Substitutions in a minibinder against an XRE-family transcriptional regulator

The starting design was an 81-residue minibinder that sat with its second and third helices against an XRE-family transcriptional regulator from Limosilactobacillus. All structures and binding outcomes described here were computed, and none came from an assay.

Target sequence, possibly one domain of the protein: MNNLSQNIVKQRHALHLTQEKLAEKARMSVNFLSKLERGASRTVSAETLQHLANALEISMEELLNGINKEYSYTKGPYEIQLNKILESYSQTQREEICKGIITILNTKIK

Starting binder sequence: GNEEIRARLEKIEAEVVARAQDIMSGKLPKSEENLKYLLKRLLKADRIYVEYGKEMTPALEEFALNVFGKAIEMLNEAEAA

Computed backbone of the complex, before any changes:
């Protein structure tokens, strides 16, 4: 499985860090980090993963599962408010509301 | 500029490929010294990309990422040999 390797490289490049600088921040050798990024390591301890996640400024969940970068914008106050309102409904109610929103959005306004 | 950066990356790629192939063919031993040679080139390519990536054209940036990936591939193949 190389998802971890890809996530490490991707986030490290996003932070503009060399392998040498990330290894220093995560308190590991550059050789060990290189092995992780290459997919050459067989196991990684939870402590090592936490040090790495901290150094990459993401959660361990994001490190293991990947960072969703499709949202390249800052949420405005209304998007934040909408999300909070939706969270107050049951799953069934949220789906009905979202169906309505999708219908409105798919209606072309000319 | 970008021509100089590309030339540096082309040299790194050539050095990595040649040394890795010599290790895999048995011409050179799989020694700590030879594997460190490949690792140093991987780190150099990474540094070039990280330090100069913002100034690269999209084509050069893609090439730089490909050189980094080639160095990874070659180091893995040489270690397995």
């Amino acid at each position: 499985m190389n998802n971890l390797s890809q996530n490490i490289v991707k986030q490290r490049h996003a932070l503009h860090l060399t392998q040498e600088k990330l290894a220093e921040k995560a308190r590991m050798s550059v050789n060990f980090l290189s092995k992780l990024e290459r997919g050459a390591s067989r196991t990684v301890s939870a402590e090592t993963l936490q040090h790495l996640a901290n150094a990459l400024e993401i959660s361990m969940e994001e490190l293991l599962n990947g960072i969703n970068k499709e949202y390249s914008y800052t949420k405005g106050p209304y998007e934040i408010q909408l999300n909070k309102i939706l969270e107050s409904y049951s799953q069934t109610q949220r789906e009905e509301i979202c169906k309505g929103i999708i219908t409105i959005l798919n209606t072309k306004i000319k | 500029g970008n021509e100089e950066i590309r030339a540096r990356l082309e040299k790194i790629e050539a050095e990595v490929v040649a040394r890795a192939q010599d290790i895999m063919s048995g011409k050179l031993p799989k020694s700590e010294e030879n594997l460190k040679y490949l690792l140093k080139r991987l780190l150099k390519a990474d540094r070039i990309y990280v330090e100069y990536g913002k100034e690269m054209t999209p084509a050069l940036e893609e090439f730089a990422l490909n050189v980094f990936g080639k160095a990874i591939e070659m180091l893995n193949e040489a270690e397995a040999a």

On binder helix 2, D46 formed a salt bridge with target R12 and hydrogen bonds with target H13 and the backbone of target Q19. Around it, binder L43 rested against target Q19 and V30, binder Y49 against target H13, and binder R47 against target T18 while pairing with target E20. Binder V50 covered the target loop of H16, L17 and T18, and binder K54 also met that histidine. On helix 3, binder I72, L75, N76 and E79 converged on target R38. This design served as the initial running best.

In terms of binding the target, L75Q was predicted to make the binder far inferior to the running best. The helix 3 leucine had lain against target R38, and the variant could not be placed reliably on the target. An arginine has a hydrocarbon stem beneath its charged tip, which a leucine probably suits better than a polar amide.

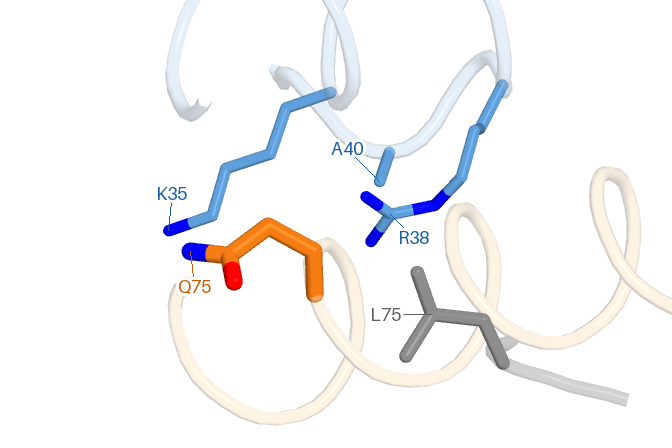
Binder L75Q overlaid on the earlier pose, with the old side chain in gray, the new one in orange and target K35, R38 and A40 in blue. Dashes in these pictures mark polar contacts in a single prediction; the text counts only contacts that most of the models share.

Predicted affinity for the target after K54E/L65V was reduced. Binder K54 had leaned on target H16, while L65 on binder helix 3 had only grazed target H13. The variant had no dependable pose, and the effects of reversing one charge and shortening one hydrophobic side chain could not be separated.

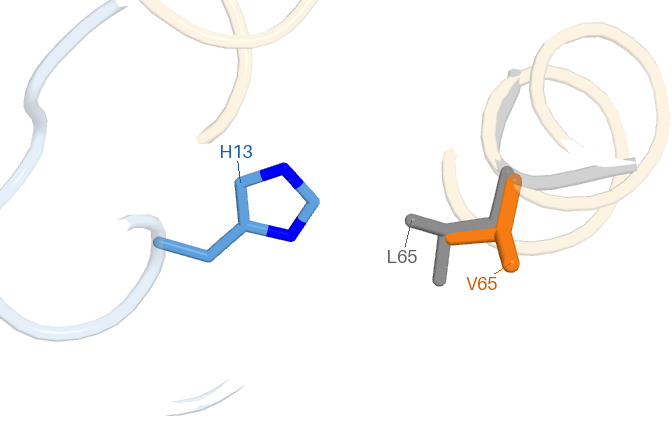
Binder L65V overlaid on the earlier pose, beside target H13.

The computed change in binding for Y49H/F68S was a decrease. Binder Y49 had contacted target H13, and F68 on binder helix 3 had skimmed target V9, R12, Q19 and E37. Both replacements were smaller and more polar, so lost aromatic surface may have mattered, although the new contacts were uncertain.

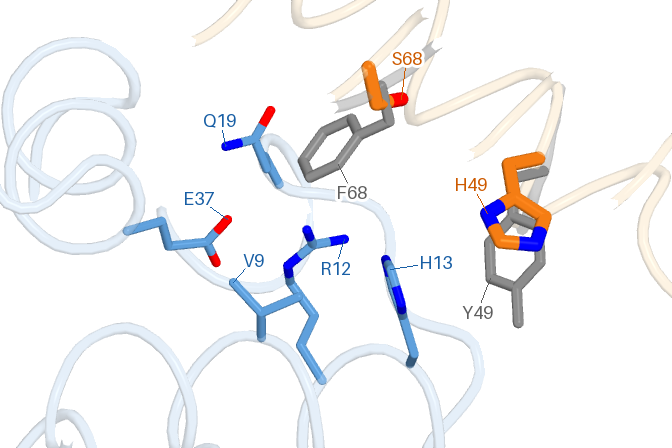
Binder Y49H/F68S with target V9, R12, H13, Q19 and E37.

L43Y was expected to leave the binder far inferior to the running best. The leucine had fitted against target Q19 and V30, and no clear binding mode emerged with tyrosine. Its long, rigid ring may have been too bulky for a site suited to a compact aliphatic group.

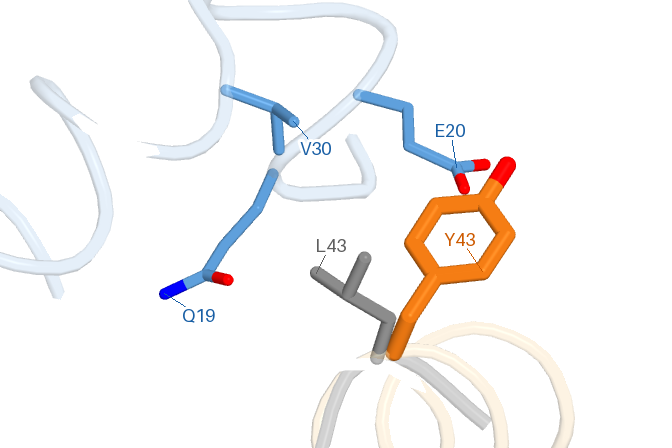
Binder L43Y overlaid on the earlier pose, near target Q19, E20 and V30.

Modelled affinity after L39H/D46K was sharply reduced. On binder helix 2, L39 had lightly touched target N31 and S34, while D46 had bonded to target R12, H13 and Q19. The variant's placement was unresolved. A lysine would plausibly repel target R12, but the histidine may also have contributed.

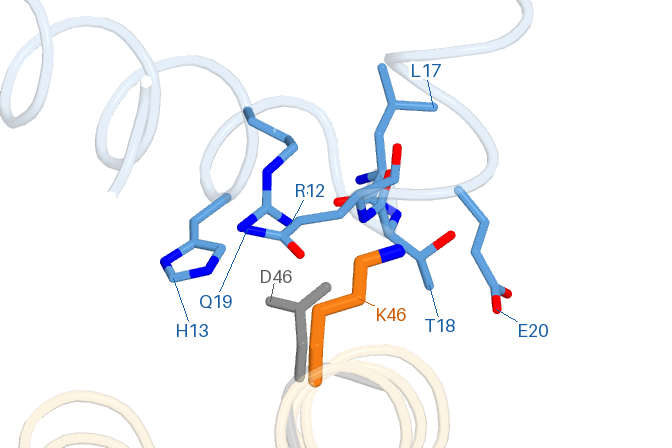
Binder D46K overlaid on the earlier pose, facing target R12, H13, Q19 and their neighbors.

For R47Y/Y49E, the predicted change in binding was a large decrease. Binder R47 had engaged target T18 and E20, and binder Y49 had lain against target H13, but neither replacement could be located with confidence. Exchanging the ring at position 49 for a carboxylate may have removed useful packing, though this pair isolated neither substitution.

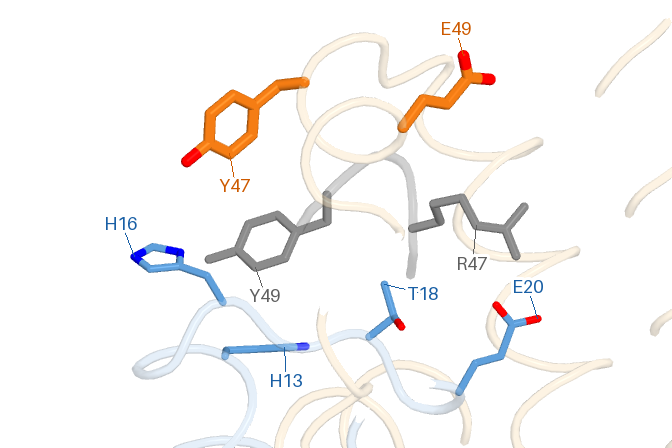
Binder R47Y/Y49E overlaid on the earlier pose, with target H13, H16, T18 and E20.

In predicted binding, N76V made the design far inferior to the running best. The asparagine had hydrogen-bonded to both the backbone and the side chain of target R38. A valine side chain can form neither bond, which may explain why the variant had no well-defined position on the target.

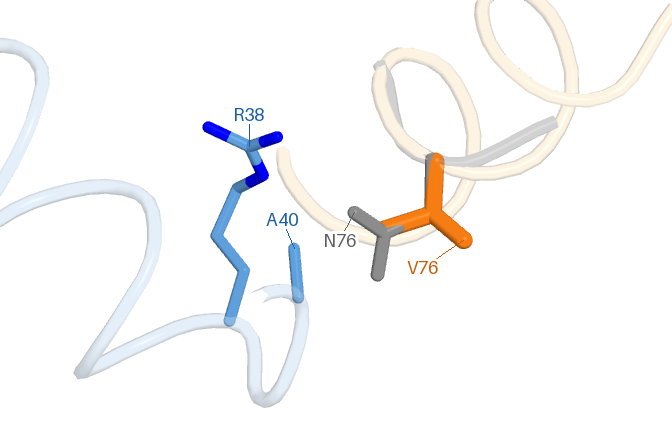
Binder N76V overlaid on the earlier pose, beside target R38 and A40.

Computed affinity after L42Y/R47D was greatly reduced. L42 on binder helix 2 had brushed target Q19 and R38, and binder R47 had paired with target E20. The new arrangement was uncertain. Crowding by the tyrosine and repulsion between the aspartate and target E20 were both plausible causes.

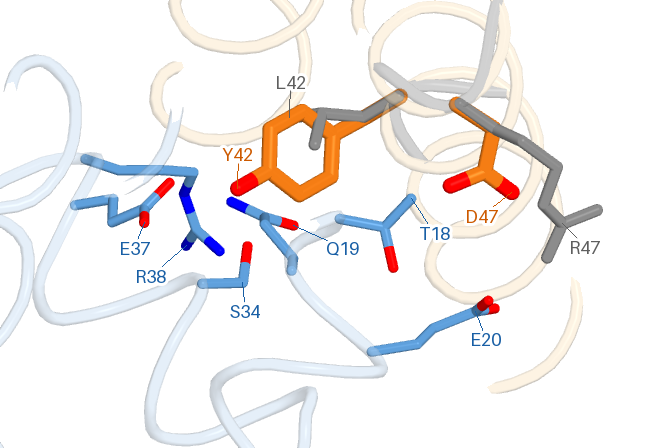
Binder L42Y/R47D overlaid on the earlier pose, with target T18, Q19, E20, S34, E37 and R38.

The modelled effect of K54D on binding was a large decrease. The lysine had reached target H16, and the variant gave no trustworthy contacts for comparison. Aspartate reverses the charge and is also short and poorly suited to helices, perhaps explaining why it fared worse than the earlier variant containing glutamate.

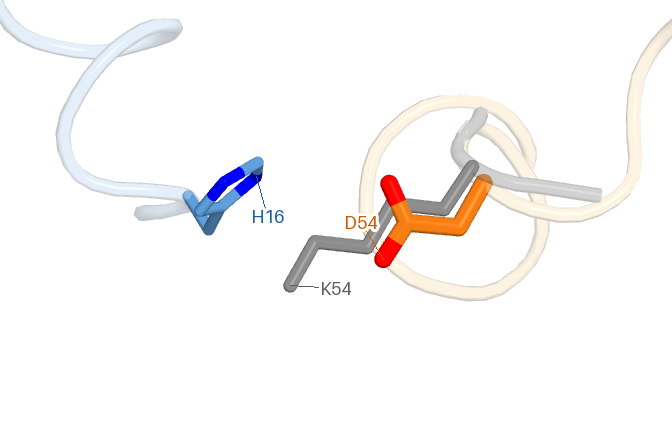
Binder K54D overlaid on the earlier pose, next to target H16.

As a partner for the target, the D46Q variant was predicted to be far inferior to the running best. The aspartate had linked target R12, H13 and Q19, whereas glutamine gave no settled pose. Glutamine can still form hydrogen bonds but is neutral and longer, suggesting that this site depended on negative charge, short reach or both.

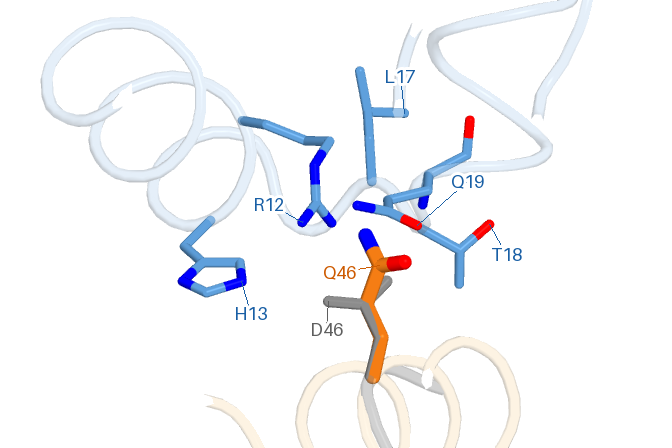
Binder D46Q overlaid on the earlier pose, with target R12, H13, L17, T18 and Q19.

Expected affinity after K54L was reduced. It was unclear whether leucine kept the lysine's contact with target H16, because the complex was poorly defined. A hydrophobic side chain had now fallen short along with the acidic ones, so the lysine's charge or flexibility may have been useful.

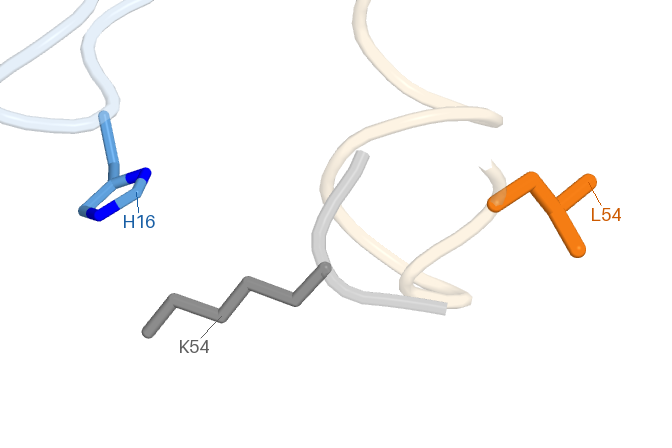
Binder K54L overlaid on the earlier pose, next to target H16.

The computed change in binding for G53E was an increase. The glycine on binder helix 2 had made no steady target contact, and the glutamate only just reached target H13 and H16. Elsewhere, binder L42 settled against target R38, and binder D46 exchanged its hydrogen bond to the backbone of target Q19 for packing against that residue. Binder R47 no longer rested on target T18, nor binder K54 on target H16. These mixed shifts did not clearly explain the gain, although glutamate favors helices more than glycine and may have steadied helix 2. G53E was carried forward as the running best.

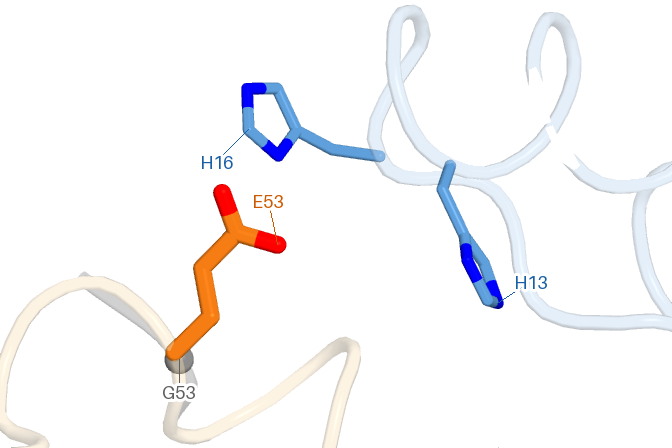
Binder G53E with target H13 and H16.

On this background, Y49Q was predicted to make the binder far inferior to the running best. The tyrosine had rested on target H13, and its replacement left the docking uncertain. This substitution isolated position 49 and suggested that a flexible amide could not stand in for a broad ring against the histidine.

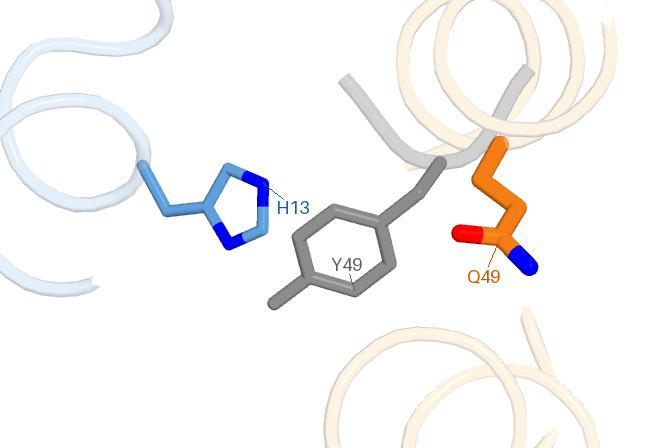
Binder Y49Q overlaid on the earlier pose, beside target H13.

Predicted affinity after N76D was much reduced. The asparagine had lain against target R38 and hydrogen-bonded to its side chain and backbone, while the variant lacked a reliable pose. An acid might seem a natural partner for arginine, but aspartate gives up the amide's hydrogen-bond donor, which the target backbone probably required.

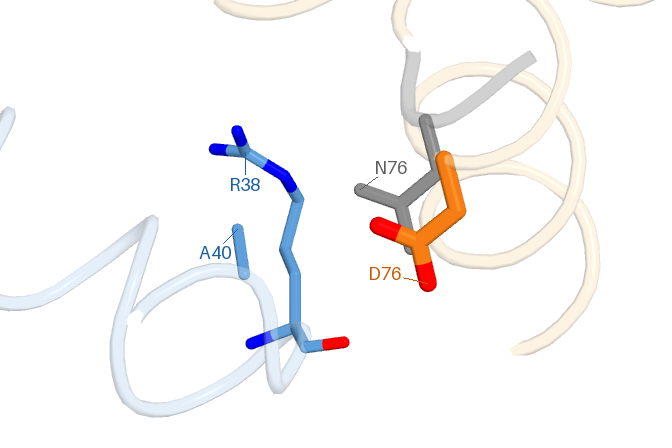
Binder N76D with target R38 and A40.

For F68M, the modelled change in binding was a large decrease. In the running best, the phenylalanine had pressed against target V9, but the methionine's contacts could not be assigned. Because methionine is also nonpolar, the ring's size and rigidity seemed to matter beyond hydrophobicity alone.

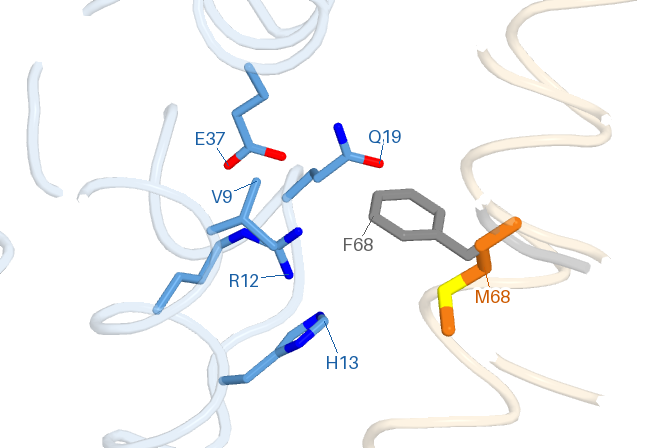
Binder F68M with target V9, R12, H13, Q19 and E37.

In terms of computed binding, Y49H/F68N left the design far inferior to the running best. Binder Y49 and F68 had covered target H13 and V9, respectively, and the smaller polar pair produced no convincing pose. The result agreed with the single substitutions at both positions, without showing which change cost more.

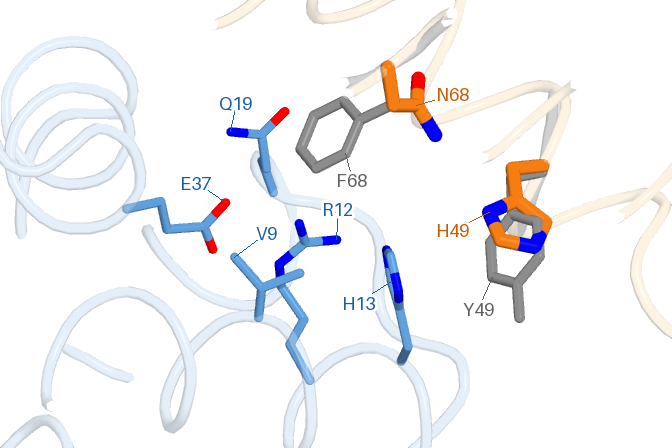
Binder Y49H/F68N overlaid on the earlier pose, with target V9, R12, H13, Q19 and E37.

Modelled affinity after L75Y was strongly reduced. The leucine had flanked target R38, and the tyrosine variant's orientation was doubtful. Aromatic rings can stack on arginine, but this result and L75Q together suggested a preference for a medium-sized aliphatic side chain.

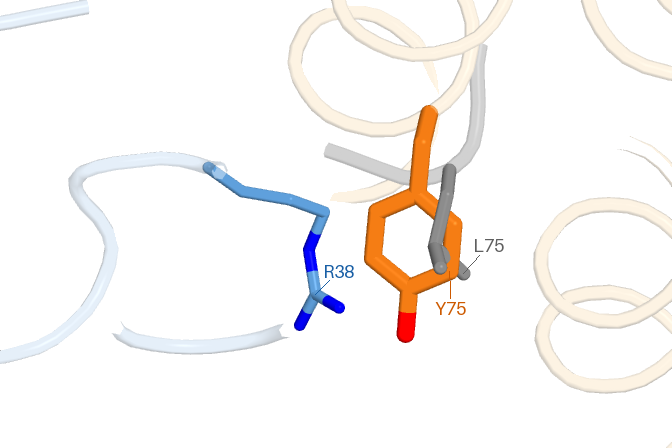
Binder L75Y with target R38.

The predicted effect of L39I on binding was a large decrease. The leucine had made only glancing contact with target N31 and S34, and the variant could not be positioned securely. Those contacts did not explain so large an effect, though isoleucine's branching near the backbone might have disturbed helix 2.

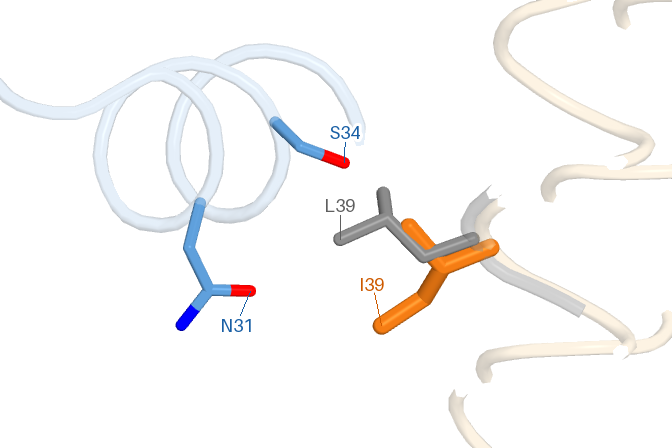
Binder L39I with target N31 and S34.

In terms of binding the target, R47Y/I72M was predicted to make the binder far superior to the running best. Binder position 47 gave up its salt bridge with target E20, and the tyrosine only grazed target T18. Binder M72 lay against target R38, as the isoleucine had. Elsewhere, binder L43 gained contact with target E20, binder F68 settled against target Q19, and binder D46 recovered its hydrogen bond to the backbone of target Q19. The flexible, unbranched methionine may have let the helices seat better, but neither substitution was tested alone. The earlier loss with R47Y/Y49E showed only that tyrosine at position 47 did not ensure a gain. Both substitutions were kept.

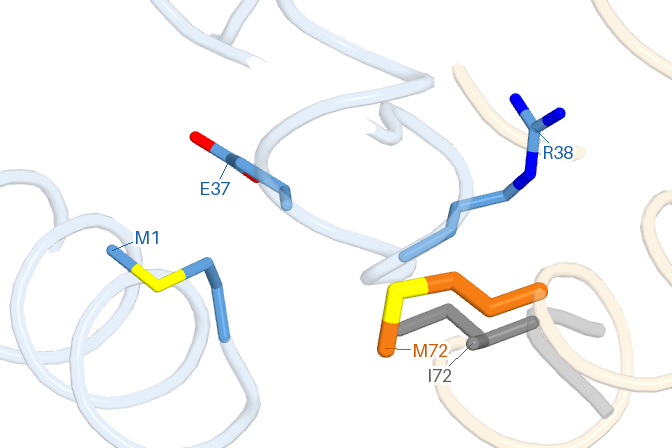
Binder I72M with target M1, E37 and R38.

The best design overall was G53E/R47Y/I72M, which had a confidently modelled interface and was predicted to bind far better than the start.

Final binder sequence: GNEEIRARLEKIEAEVVARAQDIMSGKLPKSEENLKYLLKRLLKADYIYVEYEKEMTPALEEFALNVFGKAMEMLNEAEAA

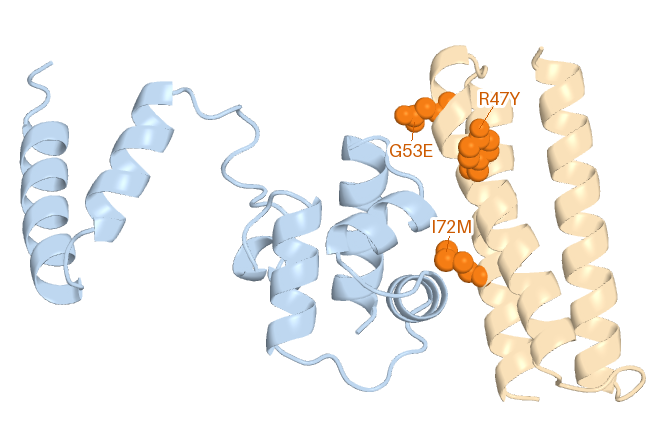
The final complex, with the target in pale blue, the binder in pale orange and the G53E, R47Y and I72M side chains as orange spheres.

The predictions favored a binder that held two regions of this target. In the first, binder D46 supplied a short acidic side chain to target R12, H13 and Q19. Around it, the favored design placed aromatic rings at binder Y49 and F68 against target H13 and Q19, a compact leucine at binder position 43 against target Q19, E20 and V30, and a leucine at binder position 39 against target N31. In the second, target R38 was enclosed by the nonpolar binder residues L42, M72 and L75 and hydrogen-bonded by the amide of binder N76. Binder E79 paired with that arginine and binder V50 covered the target loop from H16 to T18, although neither was varied.

The predictions also favored glutamate over glycine at binder position 53, lysine at 54, and tyrosine at 47 together with methionine at 72, a combination that needed no salt bridge to target E20. They argued against removing the binder's acid at 46, replacing its rings at 49 or 68 with smaller or more flexible groups, putting tyrosine at 43 or 75, and making 75 polar. Even the conservative-looking L39I and N76D were strongly disfavored, suggesting that exact shape and hydrogen-bonding pattern mattered more here than general chemical resemblance.